Researcher: The target is large ribosomal subunit protein uL11 from Coprothermobacter proteolyticus: MAKKIAAQFRLLLPAGKATPAPPVGPALGQRGVNIMEFIKRFNAATASMGDVLVPVDVTVFADKSFTFEVRTPPASFLLKKAAKVEKGSGEPNKVTVGKVTRAQVEEIAKQKMKDLNTEDLEAAVRIIEGTARSMGIQVVD

The starting binder is a nanobody: QLQLVESGGGLVQAGGSMRLSCAASRNIEGYQMGWHRQAPGKQRELVAKIMLSITDYADSVKGRFTISRDNTKNTVYLQMNSLKVEDTAVYYCAAFDYSRGRTYWGQGTQVTVSS

Here is the predicted structure of the unmutated complex.
């Protein structure tokens, strides 16, 4: 018998380093979920990912049990890492802050296709290229 | 269950080079693969990671260490050059599985750098 879902929501958490501070404590505490159990399981699950913020989809069931699914990092974060840039441009039309290759864009697009709910790689690539452009990151061959 | 087996560790003189290997029990193409290390009395720390072709390194090893992989052999490598005594640690291979949201660890291989 499948458990009844009481809530579903997304958090953006530092891999391996979640704490009971907001947003975790309030989000889970108001639903009666064991906050420290979540933190232990999340940090262990994401221990190998390094210094990255990851979206995590949390499902809470009526019996106060929970599951979570770690999603791929945001495209903007992956592009910054690929370009080795700490921040994007405030004026992307006038200033290029870094470069990524088309191959790197394709790899990011493939990883994000699950989150983009598409099987069209060309469309996914265009989305990632648009994100790069908006950040001042140039796509090169 | 994904299994990871490290090899290539041992004793090396400072300034020397060493290559670690991590053999995976199945295809690793969709995983973020990485190397972590734990020196005596310290916490385990990320050394290098690779997802697809995107690599990232700890500041302490940039320019000296190179992570790579061969998907046809399901193997990840860590080429360590210009080794320092501070690099002495147990080195662990790790894989993050996005489909299951979890990390798999190898058993580790000892690297000892002598002066």
């Amino acid at each position: 018998m499948a458990k009844k879902i009481a809530a579903q929501f997304r958090l953006l958490l530092p891999a391996g380093k979640a704490t009971p501070a907001p947003p975790v404590g309030p989000a889970l505490g108001q639903r009666g979920v064991n906050i420290m159990e979540f933190i232990k399981r999340f940090n262990a699950a994401t221990a190998s990912m390094g210094d990255v913020l990851v979206p995590v989809d949390v499902t809470v069931f009526a019996d106060k049990s929970f599951t979570f699914e770690v999603r791929t990092p945001p495209a903007s974060f992956l592009l910054k890492k690929a370009a080795k840039v700490e921040k994007g441009s405030g004026e992307p039309n006038k200033v290029t802050v870094g470069k990524v290759t088309r191959a790197q864009v394709e790899e990011i697009a493939k990883q994000k296709m699950k989150d983009l709910n598409t099987e069209d790689l060309e469309a996914a690539v265009r989305i990632i290229e648009g994100t790069a452009r908006s950040m001042g990151i140039q796509v090169v061959d | 269950q994904l299994q990871l087996v490290e090899s290539g560790g041992g004793l090396v003189q400072a300034g020397g080079s060493m290559r670690l290997s991590c053999a995976a029990s199945r295809n690793i193409e969709g995983y973020q693969m990485g190397w972590h290390r734990q020196a005596p009395g310290k916490q385990r720390e990320l050394v290098a990671k690779i997802m697809l072709s995107i690599t990232d390194y700890a500041d302490s090893v940039k320019g000296r260490f190179t992570i790579s992989r061969d998907n046809t052999k399901n193997t990840v490598y860590l080429q360590m050059n210009s080794l320092k005594v501070e690099d002495t640690a147990v080195y662990y291979c790790a894989a993050f599985d996005y489909s299951r949201g979890r990390t798999y660890w190898g058993q580790g291989t000892q690297v000892t750098v002598s002066s």

Where does it sit?

Modeller: CDR3 lies across the target's Ala45 to Met49 and Val70 to Pro73 stretches, with CDR1 and framework residues also gathered around Ser48. CDR2 reaches the target helices carrying Lys81, Ala82, Glu107 and Ile108. Numbering runs sequentially along each chain and follows no antibody scheme. All structures and outcomes here come from computation, with nothing measured experimentally.

Researcher: In CDR3, Thr103 hydrogen-bonds to the target's Ser48 and the backbone of Ala45. What does Thr103Lys do?

Modeller: The modelled interface deteriorates, so the start remains the running best. The candidate has no reliable placement on the target. I infer that this design leans on the threonine's hydrogen bonds.

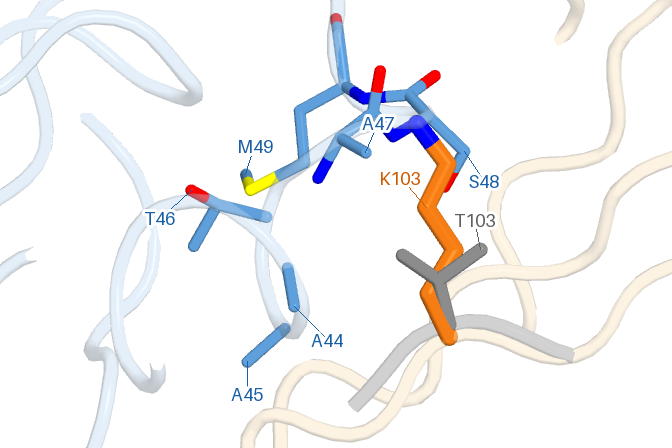
Thr103Lys, overlaid on the earlier pose, with the old side chain gray, the new one orange and target residues Ala44 to Met49 blue. Only one of the repeated predictions is pictured each time, with dashes for its possible hydrogen bonds; the text counts only contacts that most of the models share.

Researcher: Lys49 in CDR2 hydrogen-bonds to the backbone of the target's Met49, while Gly101 in CDR3 only grazes Ala45. How about Lys49Val with Gly101Leu?

Modeller: The pair is expected to help, and both swaps enter the running best. Val49 makes little contact, but Leu101 rests against the target's Phe68 and Val70. The binder's Met51 and Leu52 gain contacts, while Gln32 and Phe96 lose some. Covering that hydrophobic patch may help, though neither swap can be credited alone.

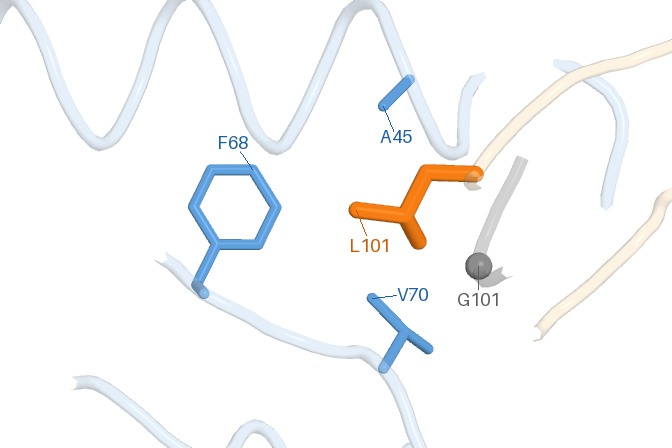
Gly101Leu with the target's Ala45, Phe68 and Val70.

Researcher: Phe96 in CDR3 now lies against the target's Thr46 and Met49. What happens with Phe96His?

Modeller: It is predicted to be very damaging, and no dependable pose emerges. Histidine keeps a ring but is more polar, which probably suits the greasy methionine poorly.

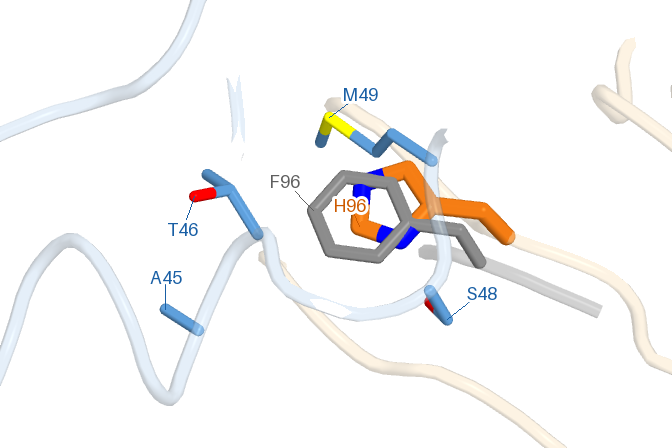
Phe96His beside the target's Thr46 and Met49.

Researcher: And Phe96Leu, replacing the same ring against Thr46 and Met49?

Modeller: That is a far poorer predicted binder, also without a settled pose. Hydrophobicity alone seems insufficient: the two swaps suggest a need for a broad, flat, nonpolar face.

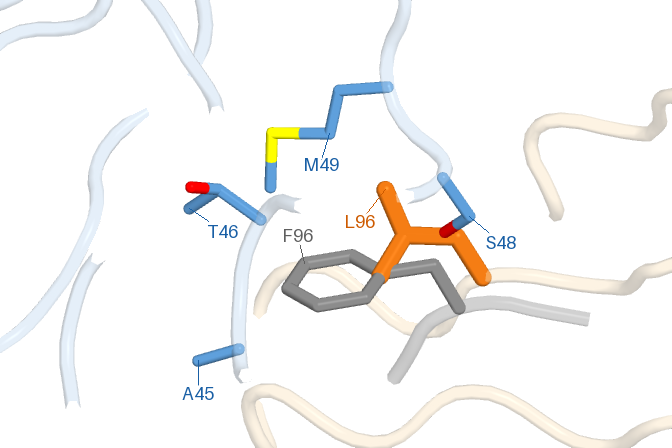
Phe96Leu beside the target's Thr46 and Met49.

Researcher: Tyr98 in CDR3 contacts the target's Met49, Val70, Arg71 and Thr72. How does Tyr98Arg fare?

Modeller: The modelled interface deteriorates sharply, leaving the placement uncertain. The swap removes a ring that bridges two target segments, and a positive charge near Arg71 may add to the cost.

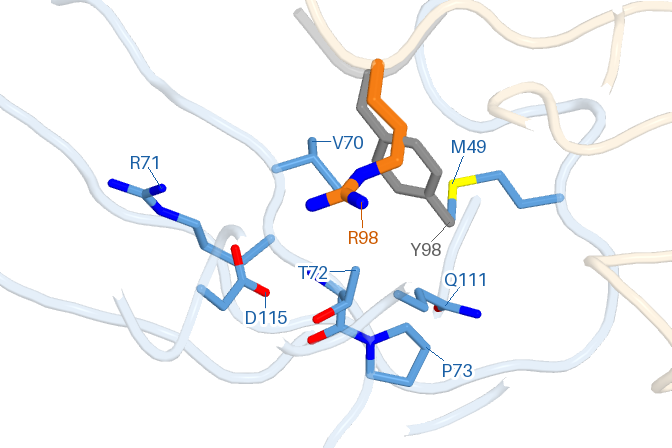
Tyr98Arg with the target's Met49 and Val70 to Pro73.

Researcher: Leu52 in CDR2 leans on the target's Glu107, Ile108 and Gln111. What about Leu52Phe?

Modeller: It is predicted to be tolerated, with no real gain, so leucine stays. Phenylalanine keeps Glu107 and Gln111 and trades Ile108 for Leu78, while the binder's Met51 loses contact with Thr72. Those changes plausibly cancel.

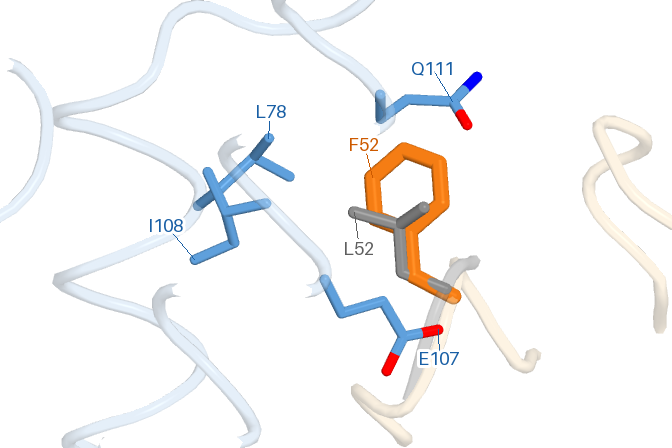
Leu52Phe among the target's Leu78, Glu107, Ile108 and Gln111.

Researcher: Gln32 in CDR1 touches the target's Met49 and hydrogen-bonds to its backbone. What follows from Gln32Asp?

Modeller: It is expected to hurt badly, and the candidate cannot be placed with confidence. Aspartate is shorter and lacks the amide's hydrogen-bond donor, so it probably cannot keep that backbone bond.

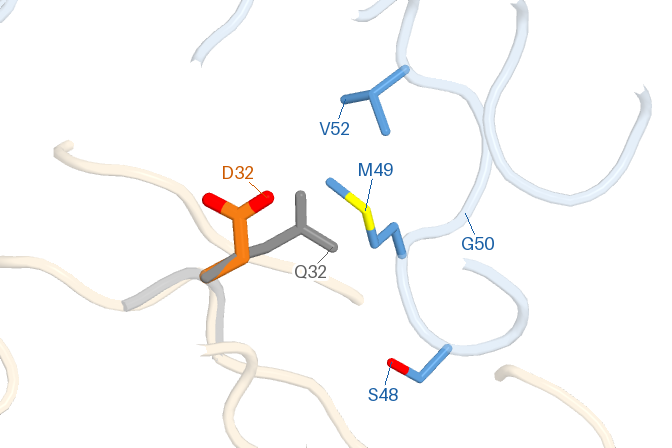
Gln32Asp, overlaid on the earlier pose, near the target's Ser48, Met49 and Gly50.

Researcher: Back at Tyr98, between the target's Met49 and Val70 to Thr72, what does Tyr98Trp give?

Modeller: A much poorer predicted binder, with no trustworthy pose. Being aromatic is evidently not enough, and the larger double ring may not fit where tyrosine does.

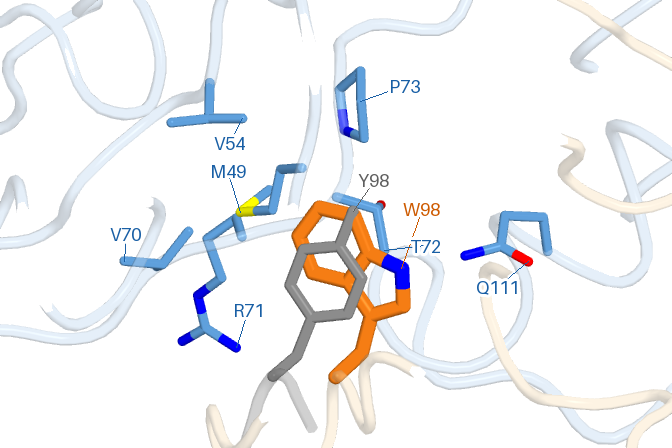
Tyr98Trp with the target's Met49, Val54 and Val70 to Pro73.

Researcher: What if Gln32Ile replaces the glutamine that bonds to the target's Met49 backbone?

Modeller: That is predicted to be severely damaging, and the pose is unresolved. Isoleucine offers nonpolar surface but no side-chain hydrogen bond. Taken with aspartate, it suggests that glutamine's reach and amide matter.

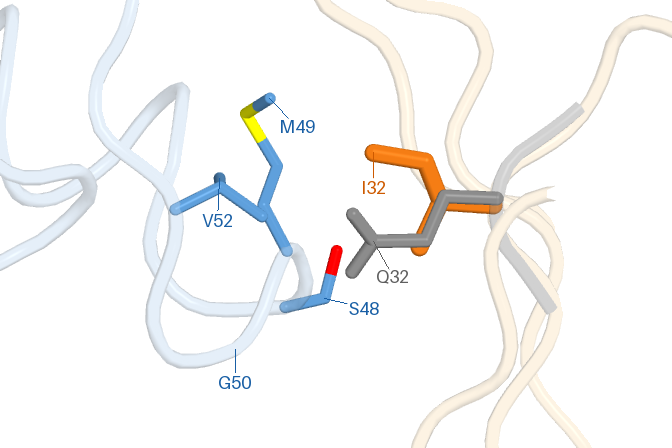
Gln32Ile near the target's Ser48, Met49, Gly50 and Val52.

Researcher: Leu101 covers the target's Phe68 and Val70. How does Leu101Thr compare?

Modeller: The modelled interface improves, making this the running best. Threonine keeps both contacts and adds a hydrogen bond to the Val70 backbone. The binder's Phe96 also regains Val70, and Thr103 gains a bond to the Ala45 backbone. Threonine's methyl and hydroxyl probably suit a strand that offers both nonpolar side chains and an accessible backbone.

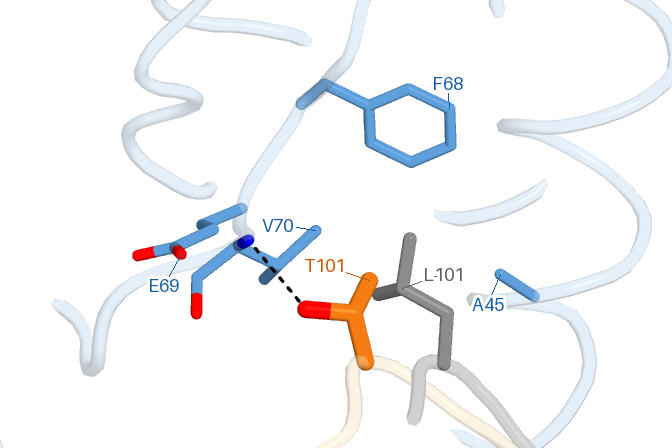
Leu101Thr alongside the target's Phe68, Glu69 and Val70.

Researcher: Tyr98 still meets the target's Met49 and Val70 to Thr72. What about Tyr98Asn?

Modeller: The swap is expected to hurt greatly. Asparagine only brushes Val70, Arg71, Thr72 and Lys114, and loses Met49. It seems too small to fill the ring's space.

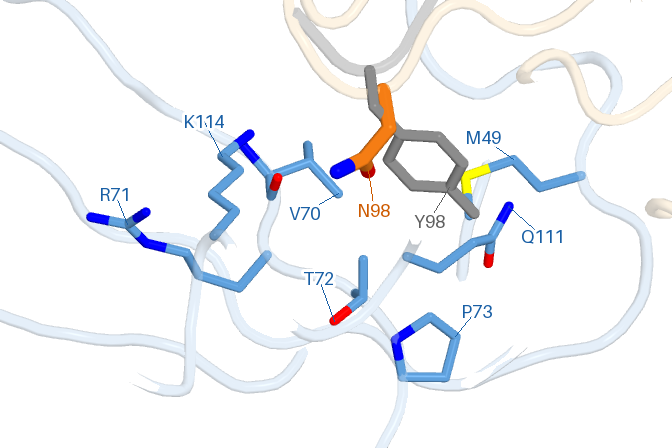
Tyr98Asn with the target's Met49, Val70 to Pro73 and Lys114.

Researcher: Gln32 and Tyr98 both touch the target's Met49. What happens when Gln32Leu and Tyr98Thr come together?

Modeller: The candidate is a far poorer predicted binder and finds no convincing pose. Losing both the amide and the ring is the likely cause, but their shares cannot be separated.

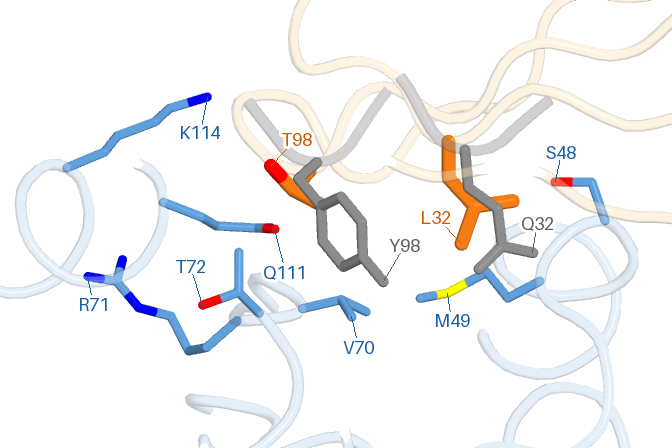
Gln32Leu and Tyr98Thr with the target's Ser48, Met49 and Val70 to Thr72.

Researcher: Ser53 in CDR2 hydrogen-bonds to the target's Glu107 through both backbone and side chain. And Ser53Asn?

Modeller: The modelled interface deteriorates, so serine stays. Asparagine touches Glu107 and still bonds to it, but the backbone bond is gone. The shorter serine probably lets the carboxylate reach the hydroxyl and main chain at once.

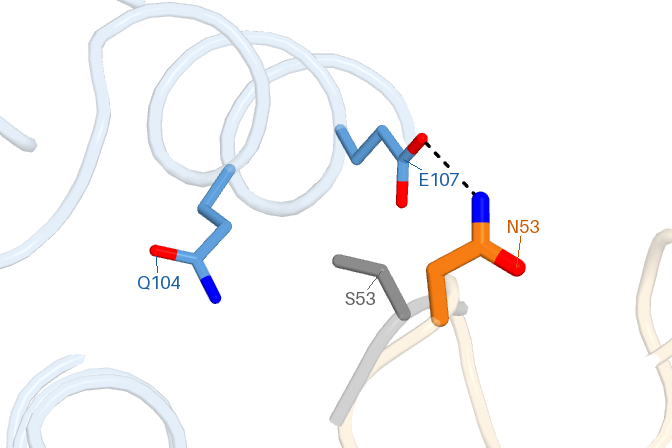
Ser53Asn next to the target's Gln104 and Glu107.

Researcher: Thr55 in CDR2 scarcely reaches the target's Lys84, while Tyr98 sits against Met49 and Val70 to Thr72. How do Thr55Glu and Tyr98Leu fare together?

Modeller: They are predicted to be highly damaging, with no reliable pose to inspect. The other Tyr98 swaps make the lost ring a likely cause, so this says little about glutamate at 55.

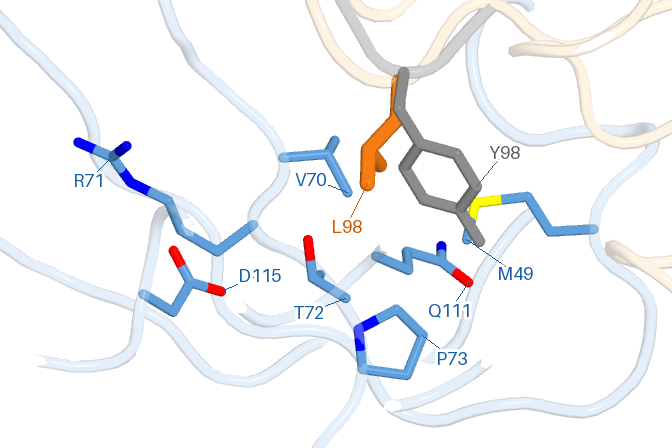
Tyr98Leu with the target's Met49 and Val70 to Pro73.

Researcher: Asp56 in CDR2 forms a salt bridge with the target's Lys81. What does Asp56Trp do?

Modeller: The modelled interface is about as good as before, and aspartate stays. Tryptophan lies against Phe77 and Lys81, so the new packing may offset the lost charge pair.

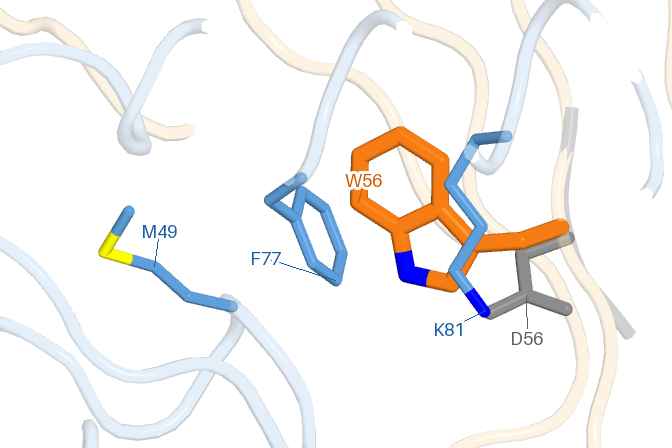
Asp56Trp with the target's Met49, Phe77 and Lys81.

Researcher: Leu52 still contacts the target's Glu107, Ile108 and Gln111. What about Leu52Asp?

Modeller: It is expected to hurt a great deal, and the placement becomes uncertain. Aspartate would remove nonpolar surface and bring a negative charge near Glu107. Since phenylalanine is tolerated, the position seems to want hydrophobic bulk.

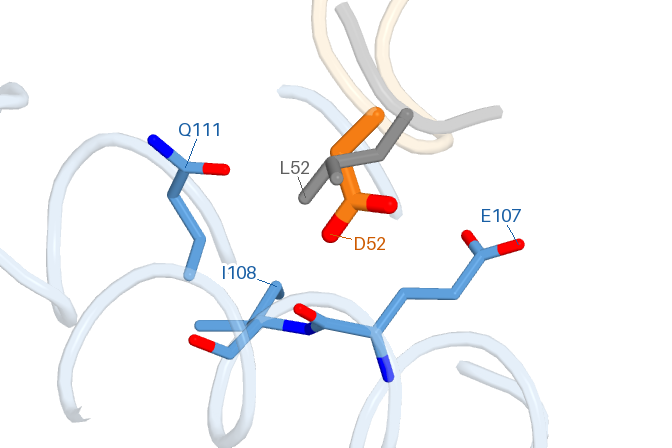
Leu52Asp, overlaid on the earlier pose, by the target's Glu107, Ile108 and Gln111.

Researcher: Met51 in CDR2 touches the target's Pro73. How does Met51Phe turn out?

Modeller: It is predicted to be advantageous and joins the running best. The ring contacts Thr72, Leu78 and Gln111 in place of Pro73. A broad, rigid side chain probably fills the space between that loop and the helices more fully.

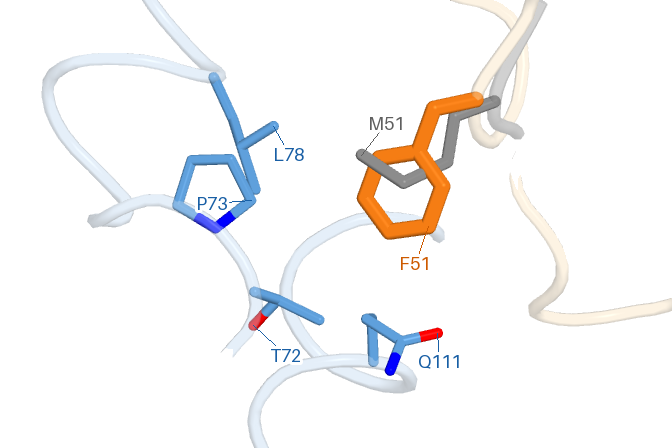
Met51Phe among the target's Thr72, Pro73, Leu78 and Gln111.

Researcher: In this running best, Thr103 hydrogen-bonds to the target's Ala45 backbone and Ser48. What does Thr103Lys do here?

Modeller: This time it gives a better predicted binder, which becomes the running best. Lysine hydrogen-bonds to the Ala44 backbone instead. Elsewhere, the binder's Leu46 and Phe96 lose contact with the target's Gly50 and Thr46 respectively, and its Asp56 comes near the like-charged target Asp51. These contacts do not explain the gain. The same swap is damaging in the starting design, so perhaps the intervening swaps make threonine's bonds dispensable.

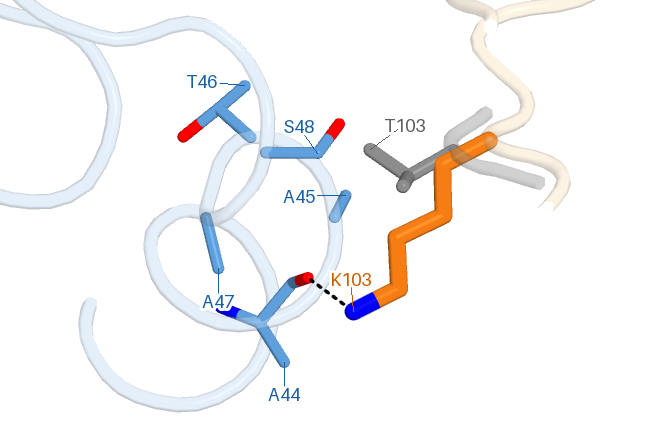
Thr103Lys with target residues Ala44 to Ser48.

Researcher: Which candidate is best overall?

Modeller: The one carrying Lys49Val, Met51Phe, Gly101Thr and Thr103Lys, a far better predicted binder than the start, with a confidently modelled interface: QLQLVESGGGLVQAGGSMRLSCAASRNIEGYQMGWHRQAPGKQRELVAVIFLSITDYADSVKGRFTISRDNTKNTVYLQMNSLKVEDTAVYYCAAFDYSRTRKYWGQGTQVTVSS

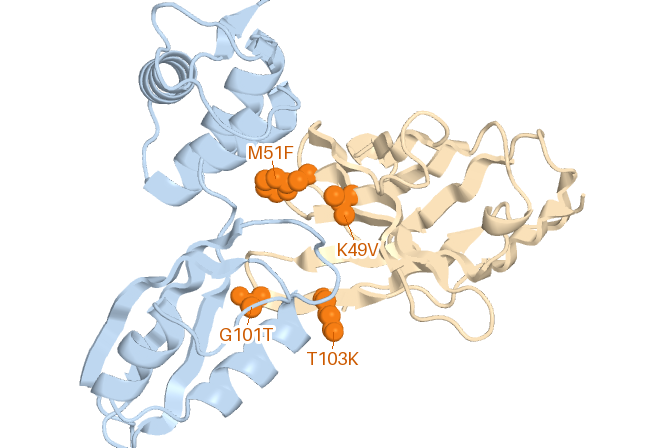
The final complex, with the target pale blue, the binder pale orange and side chains that differ from the start as orange spheres.

Researcher: What does this target want from a binder?

Modeller: The predictions favor three binder residues around the target's Met49: Gln32, whose amide reaches the backbone, Phe96 with its nonpolar ring, and Tyr98, which bridges to Val70 through Pro73. Every candidate that replaces one is a much poorer predicted binder, even with another aromatic ring at 96 or 98.

In CDR2, they favor phenylalanine at 51, a large hydrophobic side chain at 52, and serine at 53 to hold the target's Glu107. Aspartate at 52 and asparagine at 53 are best avoided, while 56 accepts either a salt bridge or aromatic packing at the target's Lys81.

In CDR3, they favor threonine at 101, which combines packing with a bond to the target's Val70 backbone. Lysine at 103 is favored with the other swaps in place but not alone, so that position should be judged in the context of the whole design.